# Substitutions in a minibinder against a Pseudonocardia TetR family regulator

Target, a TetR family transcriptional regulator from Pseudonocardia: MESVGVDARETLLDVSLQLWADHGWRAVSLSTACALAGLEEKDFSDEFPKDDDLLCEVFDASTDVRASEVLVALESAEDGRSRWREAMKAYLRCLEDDPRHIAVMVEAIGSPILRTRRRSSYRGFAAVAASQATRSSADPRETRFAAHFALGGLTEITLAWLDPDTDVDREMMLELGSRLFEECLNSA

Starting minibinder, 68 residues: SREEILFEVWDDIRELMGRHGKRLTEEQKKKLEKIALKLFRVVRDNEPDEELEEVVEEMEELQEEVEQ

Backbone model:
């Protein structure tokens, strides 16, 4: 039972994610999350001296889940299927399987606290996307530019898909979204 | 350069899975997924070259293990 500290940290992050989903990012505090989880605040205060540090870690953990699922899909794509379509499928399933990640993604857009982490997340995903582009003669800076553009577009169509007032459905995300994403990368 | 190394490691990950994916043990698949996530974090957090070098070494060790 050596993993009690690891299990406690995972529990803290999960409870914090639930607080975020239920009550918004301002509800995420070390004291509240520990109280709900039955954990001792003193065991985590060195890692999370401010509530903003916990919030950033919850955001990063959410990013890691999406990155892991997308990377697995890109690596496992078989002949006869677009790997970008499989990556889009994994992305959508991640959000559908745990909608708490939707709240994190949406609320981070306008957050001064999470601005640096959100920009860093885009840098990581842009590097993945750029590395998966065909080896054209394009300048690597242009491919990274295109990847950032495509990720911005993906974020916008995700918001449209979630908005009941728009005419964007899951099939359009999967088929057209993945094709446009790939075409942006290949245009560079 | 750092960018060339990043591109090469991503390409190595994809090639290993594409060429050897059905022969990888579950432990080796988990190692590959962990390497990919570590590489993502190196870029996300702009970690120093020493961290990238560790990822490269882990990838090279896995490649050698699989190809033996």

The site lay on the target's helices. One stretch offered acidic Asp60, Asp64 and Glu75 among hydrophobic Ala67, Leu71 and Val72. Another ran from Arg117 and Arg123 past Gly124, Phe125, Ala127 and Val128 to Ser131 and Gln132. The binder faced them with its first two helices.

All structures and outcomes here are a model's predictions, plausible but untested by experiment. Each mutant was compared with its parent, the best design up to that point.

## 1. p.Arg44His + p.Asn46Asp

Predicted affinity was far lower, and no reliable pose emerged. Binder Arg44, in helix 2, had formed a salt bridge with target Asp64 and packed against Asp60, Ser120 and Ser121, whereas loop residue Asn46 only grazed target Arg123. Histidine is shorter than arginine and mostly neutral, making it the likelier cause, though this pair could not establish that.

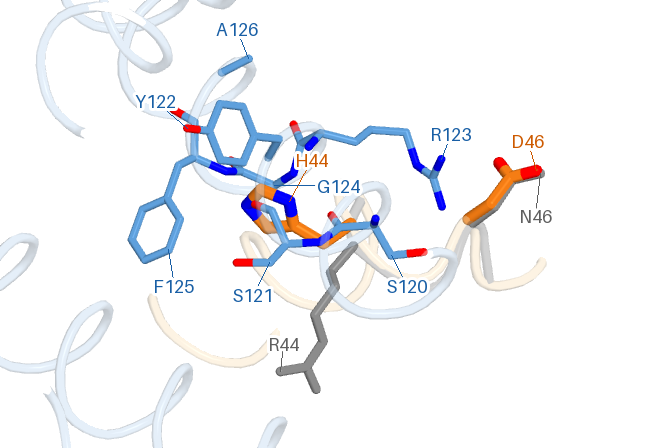
p.Arg44His + p.Asn46Asp overlaid on the parent's pose near target Ser120, Ser121 and Arg123, with old side chains gray, new ones orange and target residues blue. Dashes in these pictures mark polar contacts in a single prediction; some don't hold up in repeat predictions, and the text doesn't count them.

## 2. p.Arg14Lys + p.Glu33Gln

Computed binding was essentially unchanged, so the parent stayed. Binder Arg14, in helix 1, had sat near the like-charged target Arg83; lysine kept the charge and brushed target Glu75, Arg83, Ser131 and Gln132. In helix 2, glutamine rested on target Val72 as glutamate had, suggesting that this contact did not need a charge.

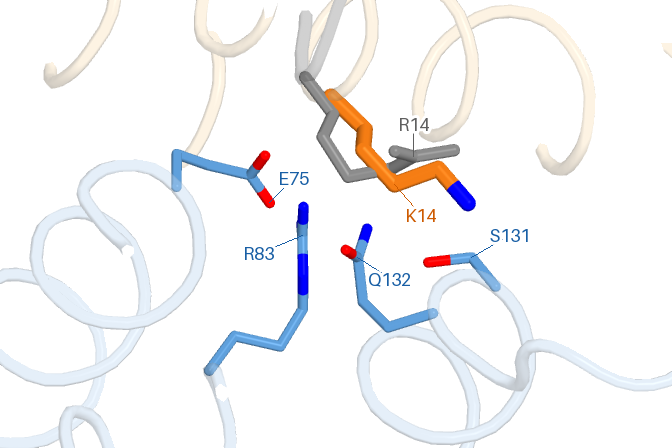
p.Arg14Lys beside target Glu75, Arg83, Ser131 and Gln132.

## 3. p.Trp10Tyr + p.Gly21Ser

This pair was predicted to strengthen binding and was carried forward. Binder Trp10 had packed against target Leu71, Val128 and Ser131; the smaller tyrosine kept the latter two and traded Leu71 for Ala127. Binder position 21 had no stable target contact either way. Tyrosine may have fitted better, or serine may have steadied helix 1 by replacing a flexible glycine; the effects were not separated.

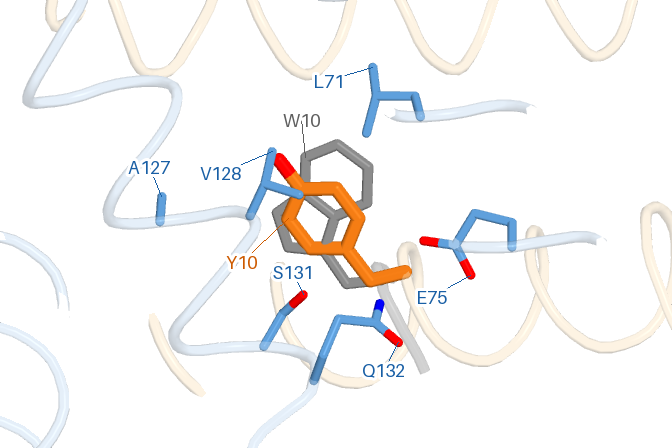
p.Trp10Tyr among target Leu71, Ala127, Val128 and Ser131.

## 4. p.Tyr10Arg + p.Gly18Asn

Computed binding went down, and both substitutions were dropped. Arginine at binder position 10 still lay against target Ala127 and Ser131 but lost Val128, a hydrophobic surface that an aromatic ring probably covered better. Binder Gly18 had skimmed target Glu75 and Ser76, while asparagine skimmed Arg83 instead. Either change could have contributed.

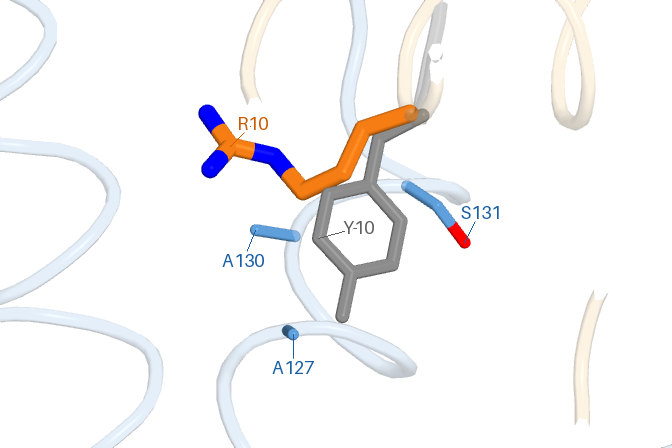
p.Tyr10Arg near target Ala127, Ala130 and Ser131, with the parent overlaid on the mutant's pose.

## 5. p.Ile13Leu

Predicted affinity was lower, and isoleucine stayed. Binder Ile13 had packed against target Glu75, whereas leucine made only glancing contact with Ser131 and Gln132. Binder Ala36 gained packing on target Leu71, apparently without compensating. The two side chains are isomers, so the position of the branch probably mattered.

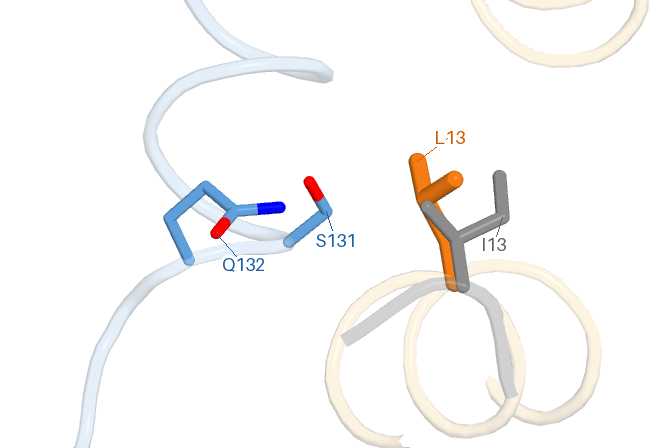
p.Ile13Leu near target Ser131 and Gln132, with the parent overlaid on the mutant's pose.

## 6. p.Phe7Asn

Computed binding went up, and this mutant became the parent. Binder Phe7, early in helix 1, had by then only grazed target Ser131; asparagine packed against target Arg135. A small polar amide plausibly suited that charged neighbor better than a little-used hydrophobic ring.

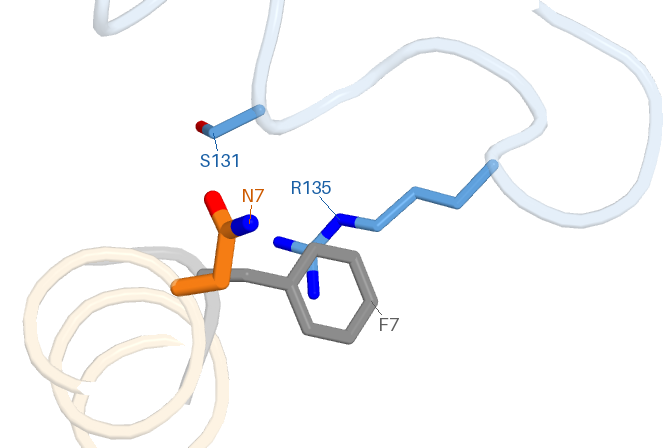
p.Phe7Asn beside target Ser131 and Arg135.

## 7. p.Glu33Asp + p.Val43Ile

These helix 2 substitutions were predicted to weaken binding and were discarded. Binder Asp33 still touched target Val72 but came close to the like-charged Glu75. Binder Ile43 retained valine's packing and backbone hydrogen bond with target Arg123 and added Ala127. Elsewhere, binder Tyr10 gained target Leu71 while binder Met17 lost target Val72. Repulsion was a reasonable suspect, but neither substitution was tested alone.

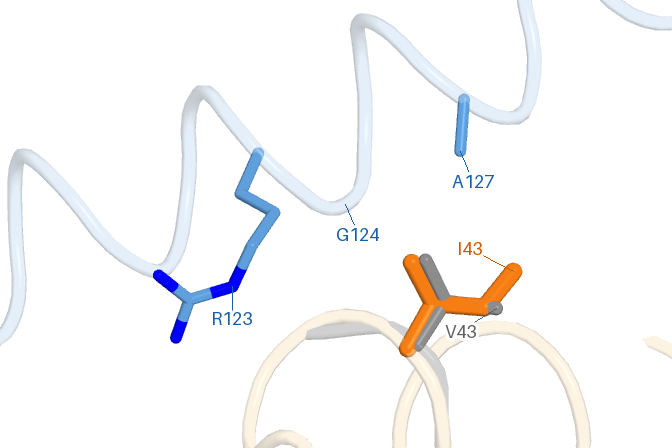
p.Val43Ile against target Arg123, Gly124 and Ala127.

## 8. p.Ile13Leu

On the parent now carrying Asn7, predicted affinity was again lower, and the substitution was set aside. Binder Ile13's packing on target Glu75 disappeared, and leucine found no lasting partner. The repeat supported a preference for isoleucine's shape.

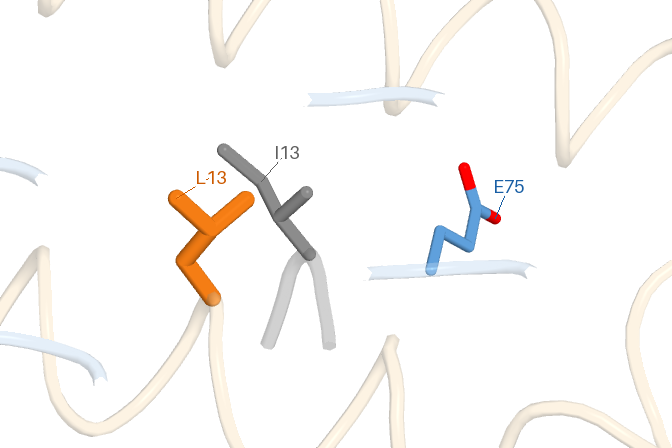
p.Ile13Leu next to target Glu75.

## 9. p.Asp11Ala + p.Arg14Leu

Computed binding fell, leaving the parent in place. In that parent, binder Asp11 formed a salt bridge with target Arg135. Binder Arg14, despite nearby target Arg83 and Arg135, formed another with Glu75 and hydrogen-bonded to Gln132 and the Ser131 backbone. Alanine made no stable contact, and leucine merely packed on target Glu75 and Gln132. Binder Ile13 and Met17 also lost their packing on target Glu75 and Val72, respectively. Hydrophobic side chains seemed poor replacements in this polar network.

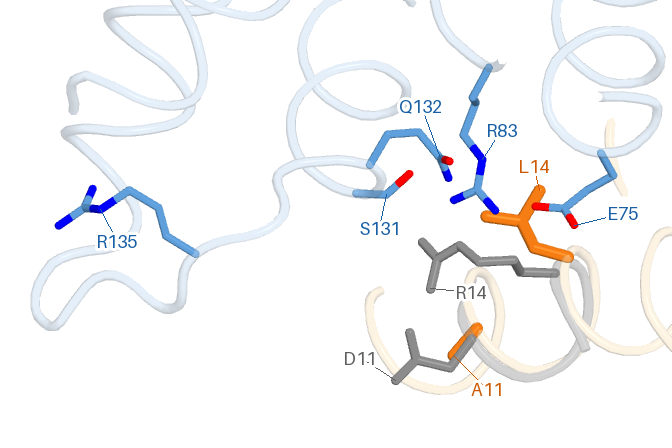
p.Asp11Ala + p.Arg14Leu facing target Glu75, Arg83, Ser131, Gln132 and Arg135.

## 10. p.Arg44Thr

Predicted affinity was much lower; the mutant had no dependable pose and was not kept. Threonine has neither the charge for binder Arg44's salt bridge with target Asp64 nor, probably, the reach to pack across Asp60, Ser120 and Ser121. Arginine's contacts apparently outweighed any repulsion from nearby target Arg117.

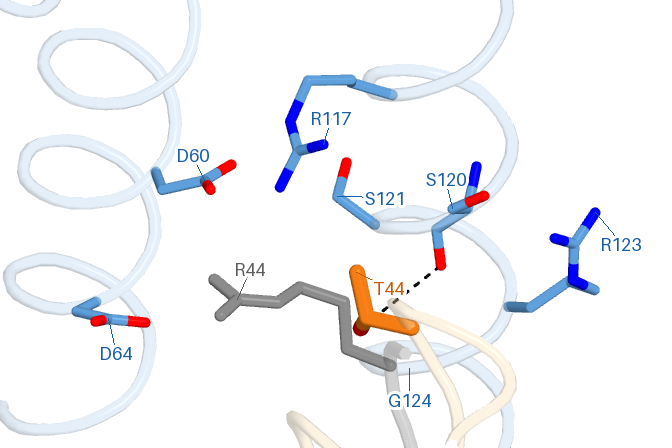
p.Arg44Thr among target Asp60, Asp64, Arg117, Ser120 and Ser121.

## 11. p.Arg14Gln + p.Asp45Tyr

The pair was predicted to weaken binding severely and was rejected. The mutant could not be placed reliably, so its contacts were unknown. Both substitutions removed a charge that had formed a salt bridge: binder Arg14 with target Glu75, and binder Asp45 with target Arg117. Losing an anchor on each helix might explain the size of the drop.

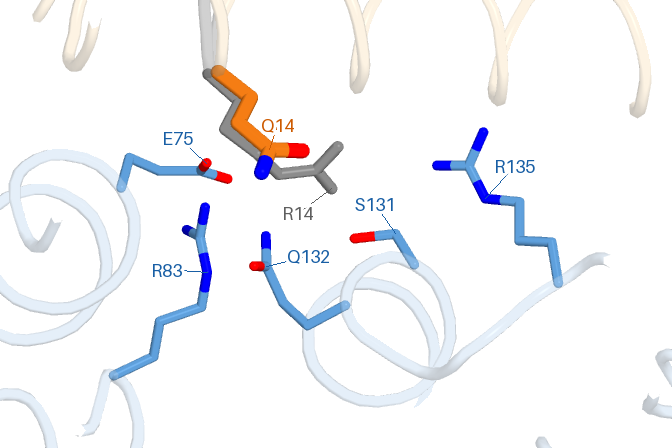
p.Arg14Gln overlaid on the parent's pose near target Glu75, Arg83, Ser131, Gln132 and Arg135.

## 12. p.Arg14Gly

Computed binding went down, so arginine remained. Binder Gly14 made a backbone hydrogen bond to target Glu75, but the salt bridge and the bonds to Ser131 and Gln132 were gone. Glycine may also have loosened the helix. With lysine tolerated earlier, this suggested a preference for a long, positive side chain. The milder loss also hinted that p.Asp45Tyr had contributed to the previous result.

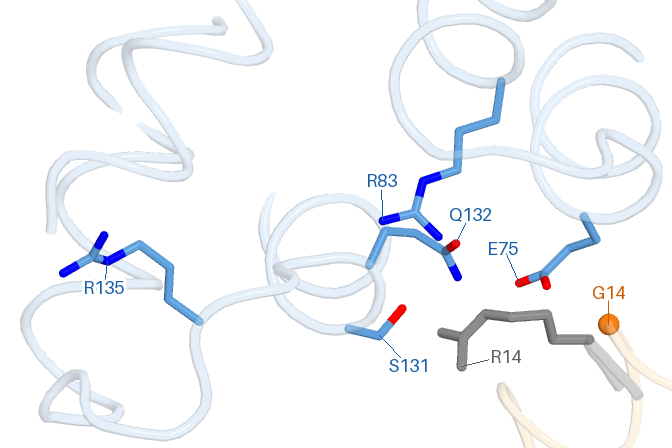
p.Arg14Gly opposite target Glu75, Arg83, Ser131, Gln132 and Arg135.

## 13. p.Asn7Thr + p.Leu37Trp

Predicted affinity was far lower, no convincing pose was found, and the parent stood. Binder Asn7 had packed on target Arg135, and binder Leu37 on target Asp64. A bulky tryptophan may have crowded Asp64, the salt-bridge partner of binder Arg44, but threonine's share remained unknown.

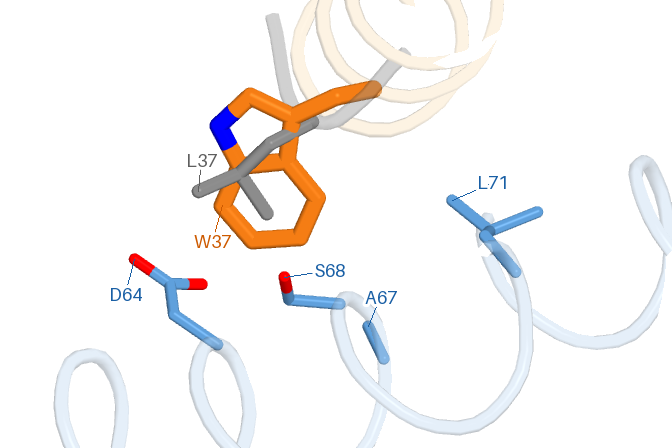
p.Leu37Trp near target Asp64, Ala67, Ser68 and Leu71.

## 14. p.Ile5Thr

Computed binding hardly moved, and the substitution was not adopted. Neither residue at this helix 1 position made sustained contact with the target, consistent with its tolerating a more polar side chain.

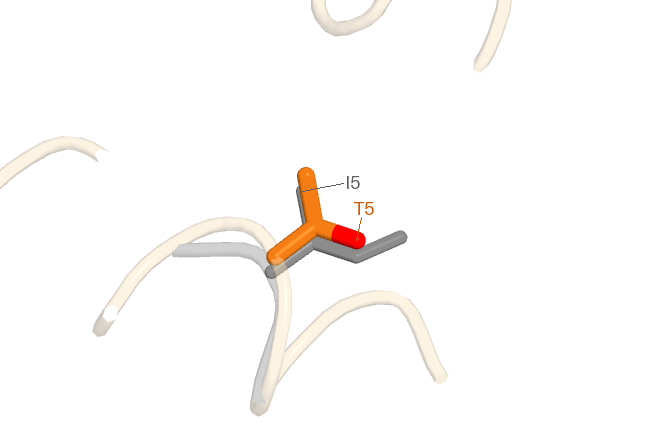
p.Ile5Thr, with no target residue close enough to be drawn.

## 15. p.Leu6Val + p.Leu32Ala

Predicted affinity was higher, and both substitutions passed into the parent. Neither position, one in each helix, had stable target contacts before or after. Binder Glu3 gained packing on target Arg144, while binder Met17 lost target Val72. The smaller side chains may have let the helices settle differently, but the contacts did not clearly explain the gain.

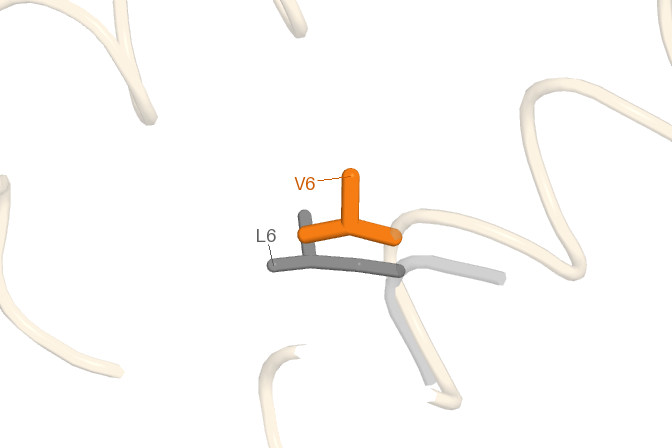
p.Leu6Val, with no target residue within drawing distance.

## 16. p.Asp11Thr + p.Phe40Leu

Computed binding dropped sharply, and neither substitution was retained. Binder position 11 only brushed target Ser131 with either residue. Binder Phe40 had spanned both stretches of the site, touching target Thr63, Ala67, Gly124 and Phe125. Leucine kept Gly124 and Phe125 and added Val128, but lost Thr63 and Ala67. Binder Arg14 and Val43 gained packing on target Arg83 and Gly124, respectively. Losing the broad ring was the likelier cause, although it was not isolated.

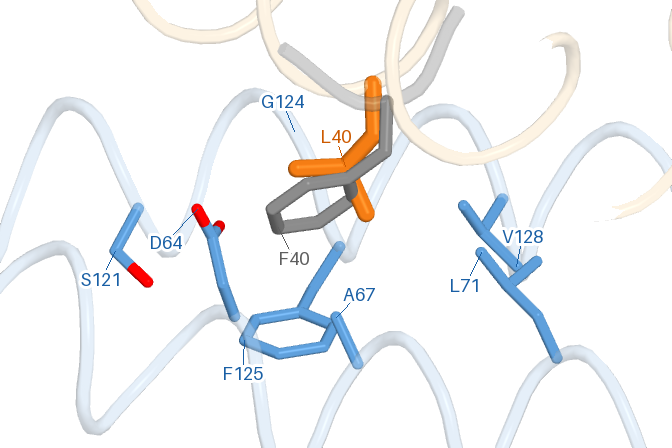
p.Phe40Leu among target Ala67, Gly124, Phe125 and Val128.

## 17. p.Arg44Ile

This substitution was predicted to weaken binding greatly, gave no trustworthy pose and was dropped. Isoleucine offered hydrophobic bulk but could not replace binder Arg44's salt bridge with target Asp64. Like histidine and threonine, it lacked arginine's length and dependable positive charge.

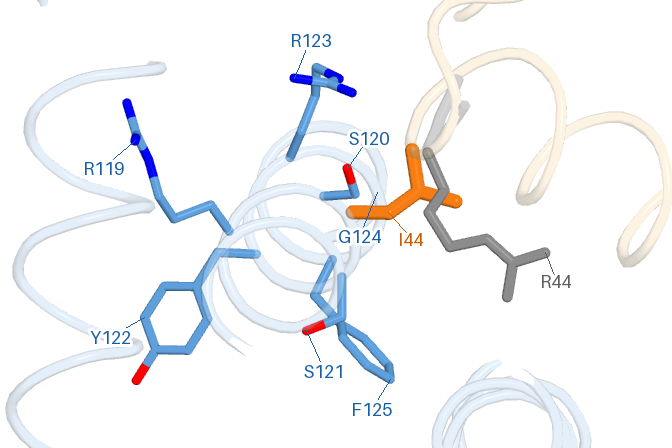
p.Arg44Ile overlaid on the parent's pose near target Ser120, Ser121 and Arg123.

## The resulting design and what the target wants

The best design was mutant 15: SREEIVNEVYDDIRELMGRHSKRLTEEQKKKAEKIALKLFRVVRDNEPDEELEEVVEEMEELQEEVEQ

It carried p.Leu6Val + p.Phe7Asn + p.Trp10Tyr + p.Gly21Ser + p.Leu32Ala. Its predicted affinity was far higher than the starting design's, and its interface was modelled with confidence.

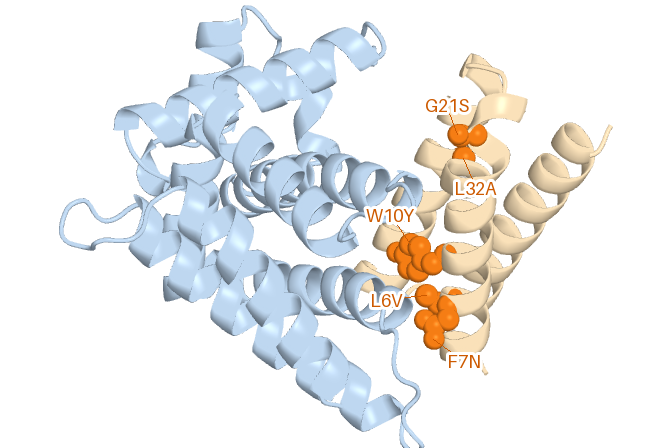
The whole final complex, with the target pale blue, the binder pale orange and side chains that differ from the start as orange spheres.

On binder helix 2, the predictions most clearly favored Arg44, long and positive, for target Asp64. With less direct evidence, they favored aromatic Phe40 between target Ala67 and Phe125, and acidic Asp45 opposite target Arg117. Binder Arg41 also paired with target Asp64 but was never varied.

On helix 1, they favored an aromatic residue at position 10 over target Val128, isoleucine at 13 against target Glu75, and a long basic residue at 14 near target Ser131 and Gln132. Polar asparagine was preferred to phenylalanine at 7, although its contact did not persist in the final model. Binder Glu3, also never varied, paired with target Arg144.

The predictions argued against short, uncharged replacements at binder positions 14 and 44 and against leucine at 13. From paired substitutions only, they also cautioned against aspartate at 33, tryptophan at 37 and giving up the ring at 10 or 40.